# Shaping a Nanobody Against ExaE

The target is ExaE, a transcriptional activator protein from Photobacterium; the sequence used here may be a single domain of it.

Target sequence: MDTHSIHPSLDILNQLPGCWGCKDINSAFVYVNEEYSKIIGFNNPLDCIGFTDFDIPHLSEKYAYIFQQQDLQVMTTEKRLRILDIHPYADGAWRAHLFTKTAWRDNNSKIIGTIFSGIELKDTSLLEIGHWLCRTDTIKQQQEKSNHFNNSPLNILLNTRESEVLFLLLYGKKPQYISKTLQLAVKTVENYVVRLRDKFNANSKGELIELALDAGFGSHIPESMLKTQQSIILREY

Starting nanobody (VHH): QLQLVESGGGLVQAGGSMRLSCAASRNISDYWVGWHRQAPGKQRELVAKITEDKIHYADSVKGRFTISRDNTKNTVYLQMNSLKVEDTAVYYCAAFDLEELRFYWGQGTQVTVSS

The two are predicted to dock like this:
């Protein structure tokens, strides 16, 4: 007697919170849930079938191309992407989402497209939890030494560009990536890294990252980044 | 196992017209159909689609291109008028099975618009 596996139906998926969908091998939308459909400007999710990211009217051609490059990356590397997406949406509201993209496989494990799912970030708590989990060894060592976090005030003042450069550094981005993302010369980014090291009294980039995380800088998306479109791969795994 | 075969592509001068055809290997009257294209160095994009009783055109082709279908011949058409150099691409026929939630794609036909 065969044991039946339980598979969620589309009805179950439509009851899950967040923005969900899938694209085929050519990045054409196959399914999107109601929440995603609405933020991209379609009242009926079925109307999205056959559209691509280039059909999303509030999205620039640059970001439509970037999304499809991410789709290709997922399908070719077969690794999961975790992405911070900050964009204006159909209602004119700027929203930040934490999206995950994965390969979509048929019953024979053949890749037939991509699956994306995301939760809107109403605050920075999800980034804090994800970042904390990635550094559990460091946190375990600190927690054994102390019962509380020291409530030392954050007395390090950063300007807009310093905050943006530091944020991207904390997520493992190299100066070339930061240069492209912030539209700064690589030398300028390197100068910001030097200034940040001075402000944190850090002798290396690795020490800067540790000190900045200990001071709580990994918990906040800089306000200036919420004013421009972003699609930042936080992790590939 | 649905197979789609495009035909009718080729070289055309800007301002000219061309008609693409897509023959399906079986009945597709219950399928949603469309055309996509991929220009050199770019990703595939939607050109036009027919869903149930709605027709949609990409803004770049609206007013110049017409999608149609003949269910008795299991064929989908794309009439392309007032062609521009930027219409140069490989054009792909698509059929969507609502029951399986799956696209079927043709192999594509090259359209080259010369100035």
């Amino acid at each position: 007697m065969d044991t039946h596996s339980i598979h969620p139906s589309l009805d179950i998926l439509n009851q899950l919170p967040g923005c969900w969908g899938c694209k085929d091998i050519n990045s054409a939308f196959v399914y999107v849930n109601e929440e995603y459909s609405k933020i991209i400007g379609f009242n009926n999710p079925l109307d999205c079938i056959g559209f691509t990211d280039f059909d999303i009217p509030h999205l620039s051609e640059k970001y439509a191309y970037i999304f499809q490059q991410q789709d290709l990356q997922v399908m070719t590397t077969e690794k999961r992407l975790r992405i911070l997406d900050i964009h204006p949406y159909a209602d004119g509201a700027w929203r930040a989402h934490l999206f995950t993209k994965t390969a979509w496989r048929d019953n024979n494990s053949k890749i037939i497209g991509t699956i994306f799912s995301g939760i809107e970030l109403k605050d920075t708590s999800l980034l804090e939890i994800g970042h904390w989990l990635c550094r559990t060894d460091t946190i375990k060592q600190q927690q054994e030494k102390s019962n509380h976090f020291n409530n030392s005030p954050l007395n390090i003042l950063l300007n807009t560009r310093e905050s943006e450069v530091l944020f991207l550094l904390l997520y493992g981005k190299k100066p070339q990536y930061i240069s492209k993302t912030l539209q700064l010369a690589v030398k300028t980014v390197e100068n910001y890294v030097v200034r940040l090291r001075d402000k944190f009294n850090a002798n290396s980039k690795g020490e800067l990252i540790e000190l900045a995380l200990d001071a709580g800088f990994g918990s906040h998306i800089p306000e200036s980044m919420l004013k421009t479109q972003q699609s930042i791969i936080l992790r590939e795994y | 196992q649905l197979q789609l075969v495009e035909s009718g592509g080729g070289l055309v001068q800007a301002g000219g017209s061309m008609r693409l055809s897509c023959a399906a290997s079986r009945n597709i009257s219950d399928y949603w159909v469309g055309w996509h294209r991929q220009a050199p160095g770019k990703q595939r994009e939607l050109v036009a689609k027919i869903t149930e009783d709605k027709i949609h055109y990409a803004d770049s082709v609206k007013g110049r291109f017409t999608i149609s279908r003949d269910n008795t011949k299991n064929t989908v058409y794309l009439q392309m008028n007032s062609l521009k150099v930027e219409d140069t691409a490989v054009y792909y026929c698509a059929a969507f099975d609502l029951e399986e939630l799956r696209f079927y794609w043709g192999q594509g036909t090259q359209v080259t618009v010369s100035s």

The site combines strands, helices and loops, chiefly around target Asp24 to Tyr31 and Leu46 to Asp55. Residues are numbered sequentially along each chain, without an antibody numbering scheme.

All structures, and all judgements of whether binding rises, falls or holds, are computed rather than measured. Each variant is built on and compared with the reference, the best design so far.

## 1. Trp32 to Tyr

Q: Following the replacement of binder Trp32 with Tyr, how does binding compare with the reference?

A: The variant is predicted to bind better. In CDR1, tryptophan lies against target Leu46 and Ile49, while the smaller tyrosine meets only Ile49. The contacts alone do not explain the gain. Tyr32 is carried forward.

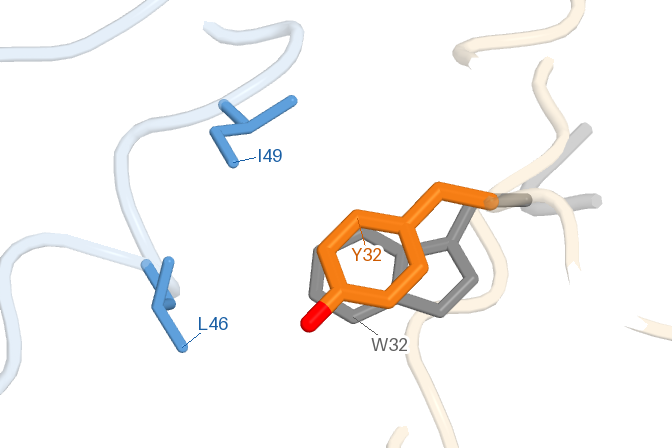
Trp32 to Tyr beside target Leu46 and Ile49, with the old side chain gray, the new one orange and target residues blue. Here and below, any dashes link polar atoms that lie close in one sampled model; some don't hold up in repeat predictions, and the text doesn't count them.

## 2. Lys54 to Glu, His56 to Tyr

Q: In the model, do binder Lys54 to Glu and His56 to Tyr tighten or loosen the complex?

A: They loosen the modelled complex, and the reference stays. Both sit in CDR2. Lysine's salt bridge with target Asp47 gives way to two neighbouring negative charges, whereas tyrosine preserves histidine's contact with target Phe51. Repulsion is the likelier cause, though neither replacement is isolated.

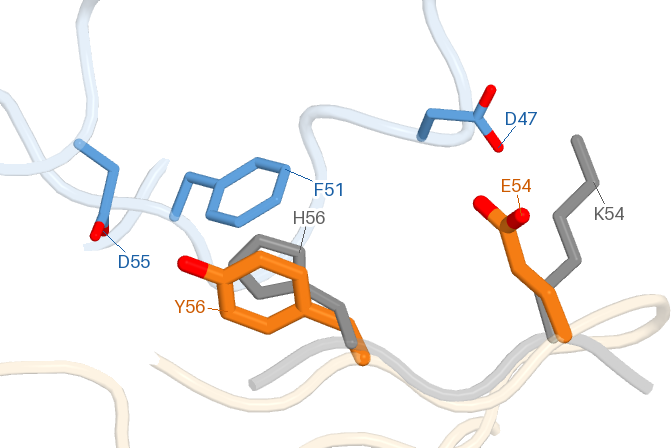
Lys54 to Glu and His56 to Tyr, with target Asp47, Phe51 and Asp55.

## 3. Lys54 to Glu, Glu99 to Tyr

Q: What verdict would you give binder Lys54 to Glu with Glu99 to Tyr?

A: Strongly unfavourable; predicted binding falls steeply, and neither is kept. The model cannot place this variant reliably. Glu99, in CDR3, only grazes target His4 in the reference, so suspicion falls on the charge reversal beside target Asp47, although the tyrosine may contribute.

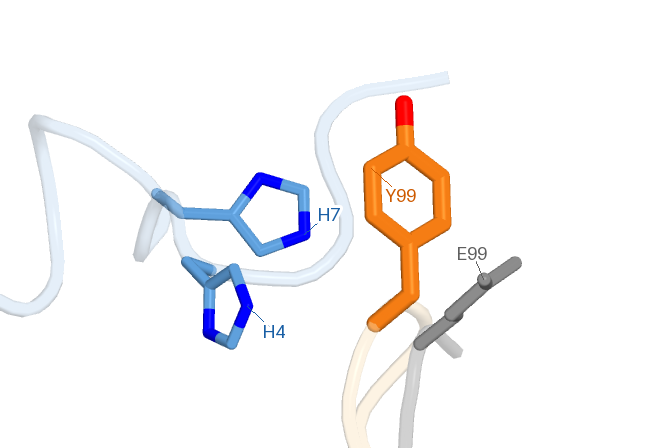
Glu99 to Tyr, with target His4 and His7.

## 4. Lys49 to Tyr, Glu99 to Asn

Q: After Lys49 to Tyr and Glu99 to Asn, how well does this binder bind?

A: Far less well than before, the model predicts, so the reference stands. Its Lys49, in CDR2, hydrogen-bonds to the backbone of target Asp47 and Ile49 and rests against Phe51. The variant has no dependable pose. A rigid ring probably cannot reproduce those bonds, but the two replacements are not separated.

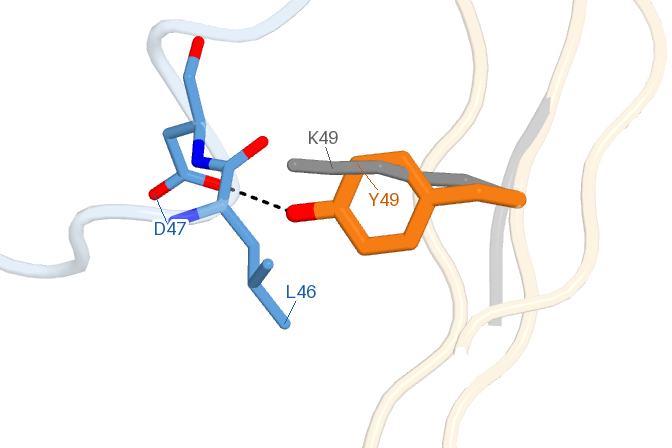
Lys49 to Tyr near target Leu46 and Asp47, with the old binder overlaid on the new pose.

## 5. Lys49 to Ile, Phe103 to Thr

Q: Could binder Lys49 to Ile with Phe103 to Thr boost binding?

A: No, the pair is predicted to reduce it greatly and is dropped. Isoleucine's side chain cannot donate lysine's hydrogen bonds. Threonine is much smaller than Phe103, whose ring in CDR3 covers target Asp24, Ala28, Val30, Ile49 and Gly50. Either loss could explain why no convincing complex emerges.

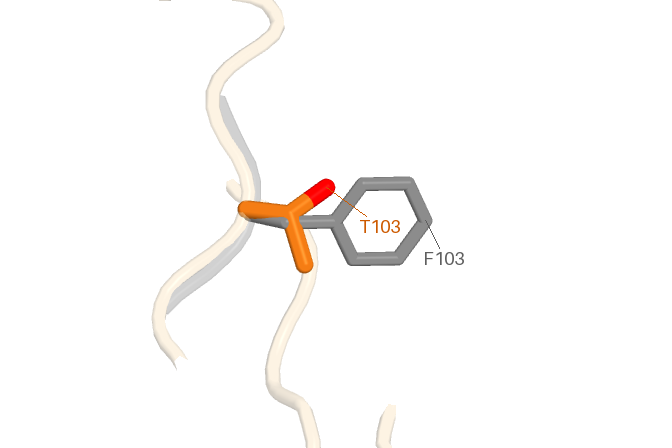
Phe103 to Thr, with the old binder overlaid on the new pose and no target residue near enough to draw.

## 6. Tyr32 to Trp, Phe103 to Leu

Q: In which direction do binder Tyr32 to Trp and Phe103 to Leu push binding?

A: Sharply downward in the prediction; neither is retained. The pose becomes uncertain. Because the starting design forms a defined interface with Trp32, leucine is the main suspect. It is hydrophobic, but may lack the broad, flat face needed across target Val30, Ile49 and their neighbours.

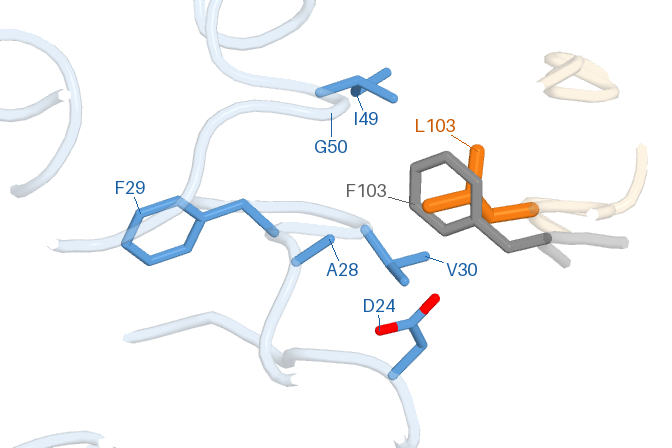
Phe103 to Leu, with target Asp24, Ala28, Phe29, Val30, Ile49 and Gly50.

## 7. Phe96 to Ser

Q: Following Phe96 to Ser, how does the binder compare with the reference?

A: It is predicted to bind better. Phenylalanine in CDR3 touches target Val30 and Ile49, while serine makes no lasting contact. However, binder Tyr32 now reaches target Gly50, binder Thr51 meets target Leu46, and binder Leu101 meets target Tyr31. Removing the ring may let the surrounding surface settle closer. Ser96 joins the reference.

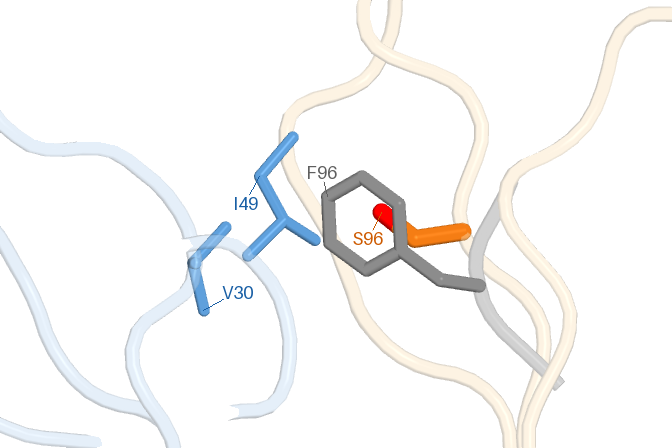
Phe96 to Ser, with target Val30 and Ile49.

## 8. Lys49 to Leu

Q: In the model, does binder Lys49 to Leu tighten or loosen the complex?

A: It loosens the modelled complex greatly, so lysine stays. This replacement alone is enough to leave the binder without a reliable placement. Leucine offers hydrocarbon but no amino group, which suggests that lysine's bonds to the backbone of target Asp47 and Ile49 anchor the interface.

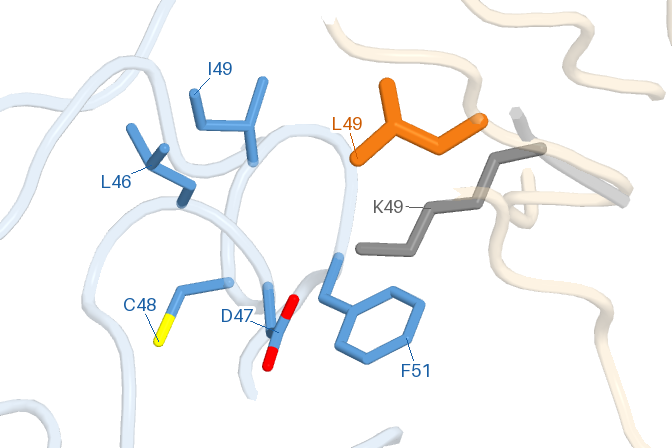
Lys49 to Leu, with target Leu46, Asp47, Cys48, Ile49 and Phe51.

## 9. Lys54 to His

Q: What verdict would you give binder Lys54 to His?

A: Neutral; predicted binding is about flat, and the reference is unchanged. Lysine lies against target Asp47 and forms a salt bridge, whereas histidine merely brushes it. Binder Thr51 also loses contact with target Leu46. The salt bridge therefore seems dispensable, at least with histidine here.

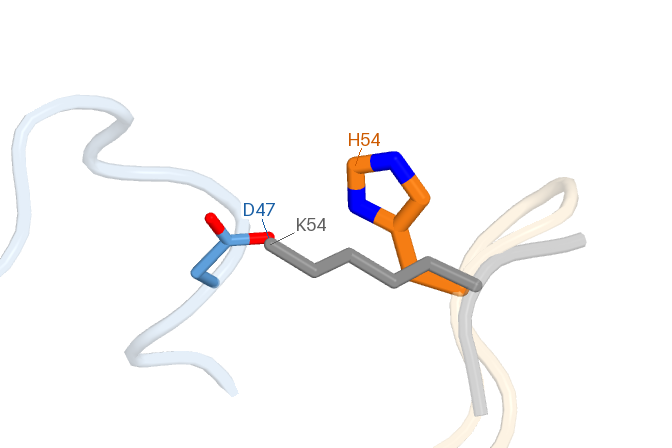
Lys54 to His, with target Asp47.

## 10. Lys49 to Leu, Lys54 to Arg

Q: After Lys49 to Leu and Lys54 to Arg, how well does this binder bind?

A: It is expected to bind far less well, and both are discarded. No trustworthy pose results. Arginine keeps the positive charge that pairs with target Asp47, but Lys49 to Leu is already damaging alone, so we learn little about arginine except that it provides no rescue.

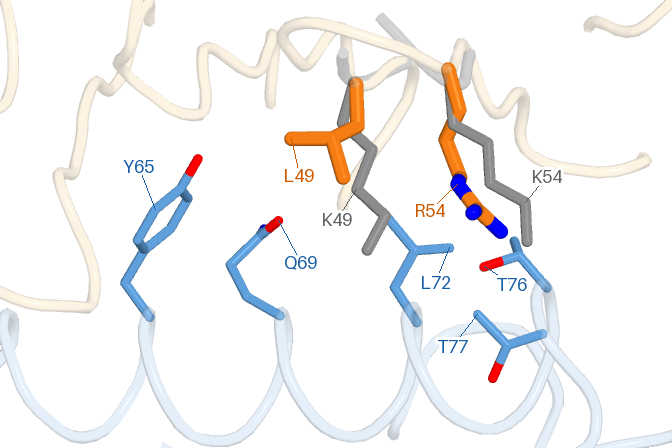
Lys49 to Leu and Lys54 to Arg, with the old binder overlaid on the new pose near target Tyr65, Gln69, Leu72, Thr76 and Thr77.

## 11. Thr51 to Lys

Q: Could binder Thr51 to Lys strengthen binding?

A: No, predicted binding drops greatly, and threonine remains. This compact CDR2 residue nestles against target Leu46, while lysine finds no stable partner. A long, charged side chain probably fits poorly beside that hydrophobic residue, even with target Asp47 nearby.

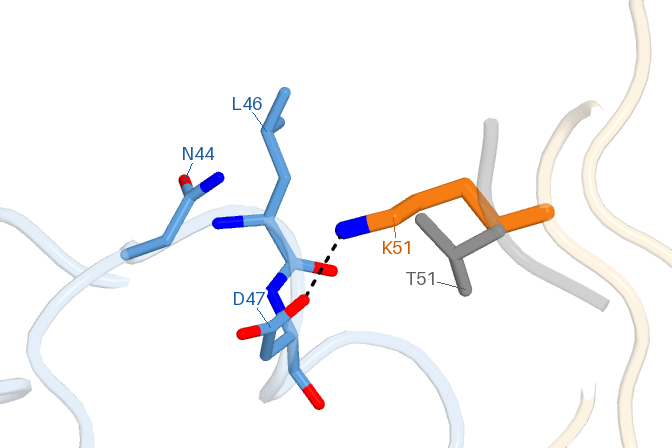
Thr51 to Lys, with target Asn44, Leu46 and Asp47.

## 12. Lys54 to Gly

Q: In which direction does binder Lys54 to Gly push binding?

A: Steeply downward, as computed, so Lys54 stays. Glycine removes the side chain that meets target Asp47, and the docking becomes uncertain. Since histidine is tolerated without a salt bridge, losing that bond seems an insufficient explanation. Glycine may also make CDR2 too flexible.

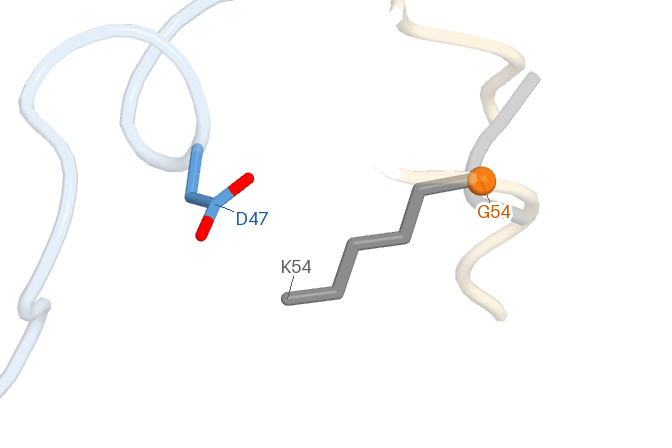
Lys54 to Gly, with target Asp47.

## 13. Glu99 to Asp

Q: Following Glu99 to Asp, how does the binder compare with the reference?

A: It is predicted to bind comparably and is not adopted. Glutamate only skims target Ser5 and His7, and the shorter aspartate has no persistent contact. Trimming an acid at the rim apparently costs little.

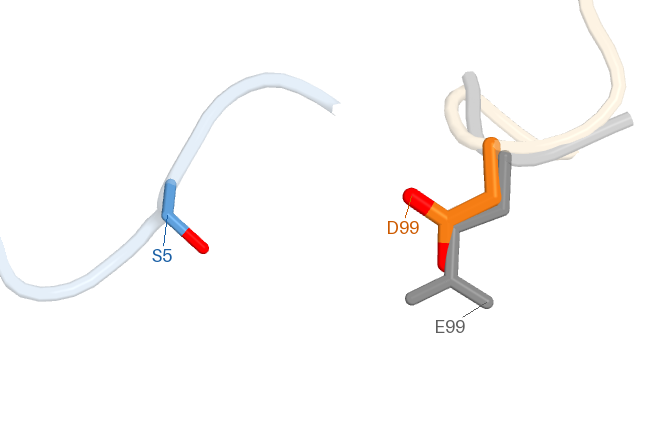
Glu99 to Asp, with target Ser5.

## 14. Tyr32 to Trp, Glu52 to Gly

Q: In the model, do binder Tyr32 to Trp and Glu52 to Gly tighten or loosen the complex?

A: They tighten the modelled complex, and both are carried forward. Tryptophan keeps tyrosine's contacts with target Ile49 and Gly50 and adds a hydrogen bond to the Ile49 backbone. In CDR2, glycine gives up glutamate's contact with target Leu46, and elsewhere binder Leu101 leaves target Tyr31.

Tyrosine ranks above tryptophan in the first variant, so the preferred ring may depend on its surroundings, now including Ser96 and Gly52. Alternatively, glycine may supply the gain; this pair cannot tell us.

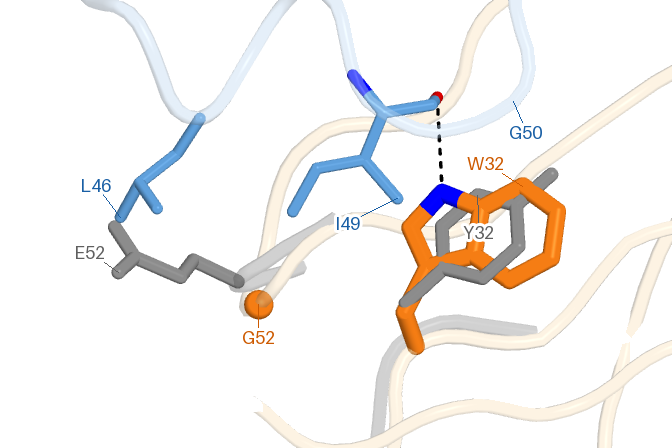
Tyr32 to Trp and Glu52 to Gly, with target Leu46, Ile49 and Gly50.

## 15. Arg102 to His

Q: What verdict would you give binder Arg102 to His?

A: Neutral; computed binding is roughly level, and arginine stays. Its CDR3 contacts with target Val30, Asp106 and Ile112 are faint, so there is probably little to lose. Histidine holds no consistent contact, while binder Leu101 regains target Tyr31.

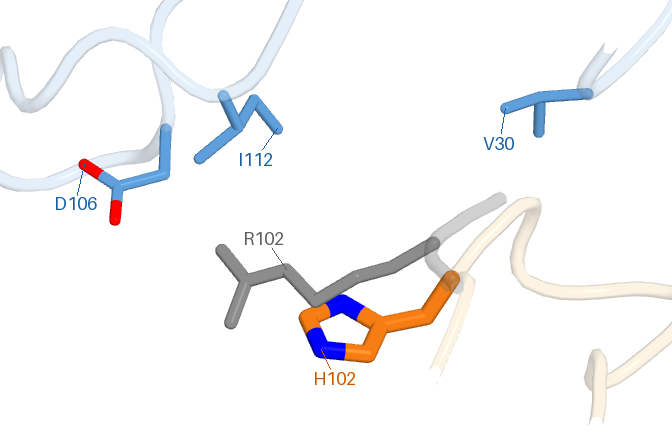
Arg102 to His, with target Val30, Asp106 and Ile112.

## 16. Leu98 to Ile

Q: After Leu98 to Ile, how well does this binder bind?

A: About as well as before, by prediction, so the reference holds. Leucine in CDR3 lightly touches target Tyr31, Leu46 and Ile49. Isoleucine sits more firmly against the latter two, and binder Leu101 picks up target Tyr31. These added contacts bring no clear benefit.

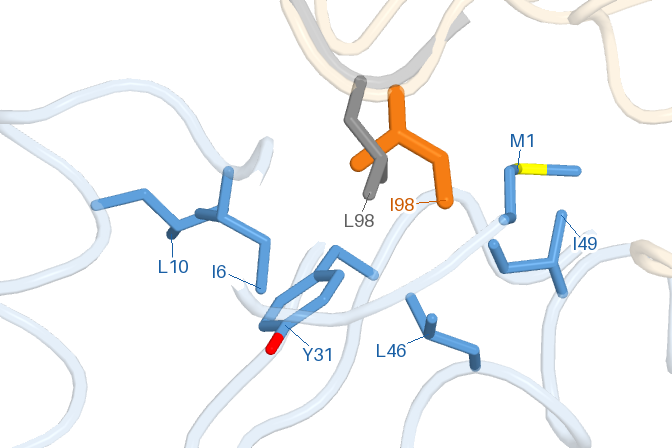
Leu98 to Ile, with target Met1, Ile6, Leu10, Tyr31, Leu46 and Ile49.

## What ExaE wants from a binder

The best design overall is variant 14, predicted to bind far better than the start, with a confidently modelled interface. Since position 32 returns to tryptophan, its net replacements are Glu52 to Gly and Phe96 to Ser.

Final sequence: QLQLVESGGGLVQAGGSMRLSCAASRNISDYWVGWHRQAPGKQRELVAKITGDKIHYADSVKGRFTISRDNTKNTVYLQMNSLKVEDTAVYYCAASDLEELRFYWGQGTQVTVSS

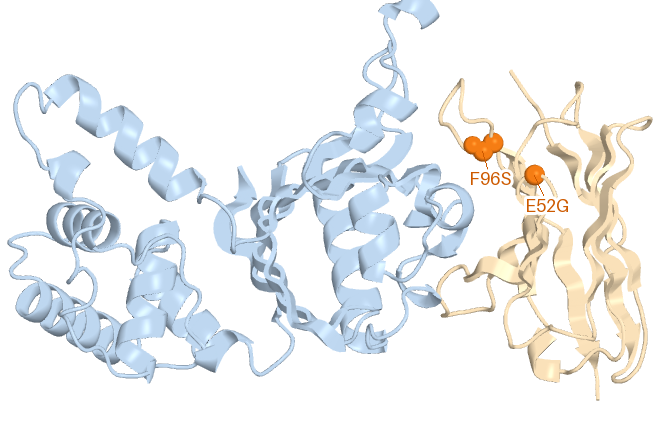
The whole final complex, with the target pale blue, the binder pale orange and side chains that differ from the start as orange spheres.

The predictions favour a binder that hydrogen-bonds to the target backbone at Asp47, Ile49 and Gly50, using its own Lys49, Trp32 and framework His36. They also favour the broad ring of binder Phe103 over the patch around target Val30. Other contacts persist untested, including framework Trp105 with target Asp24 and framework Leu46 with target Gly50 and Phe51.

Around this core, the model prefers a compact threonine at binder position 51, lysine or histidine at 54, a small serine at 96, and Gly52 together with Trp32. The replacements tried singly at 98, 99 and 102 change little. The predictions argue against hydrophobic replacements for Lys49, lysine at 51 and glycine at 54 and, on the less direct evidence of paired replacements, against an acid at 54 or a smaller side chain at 103.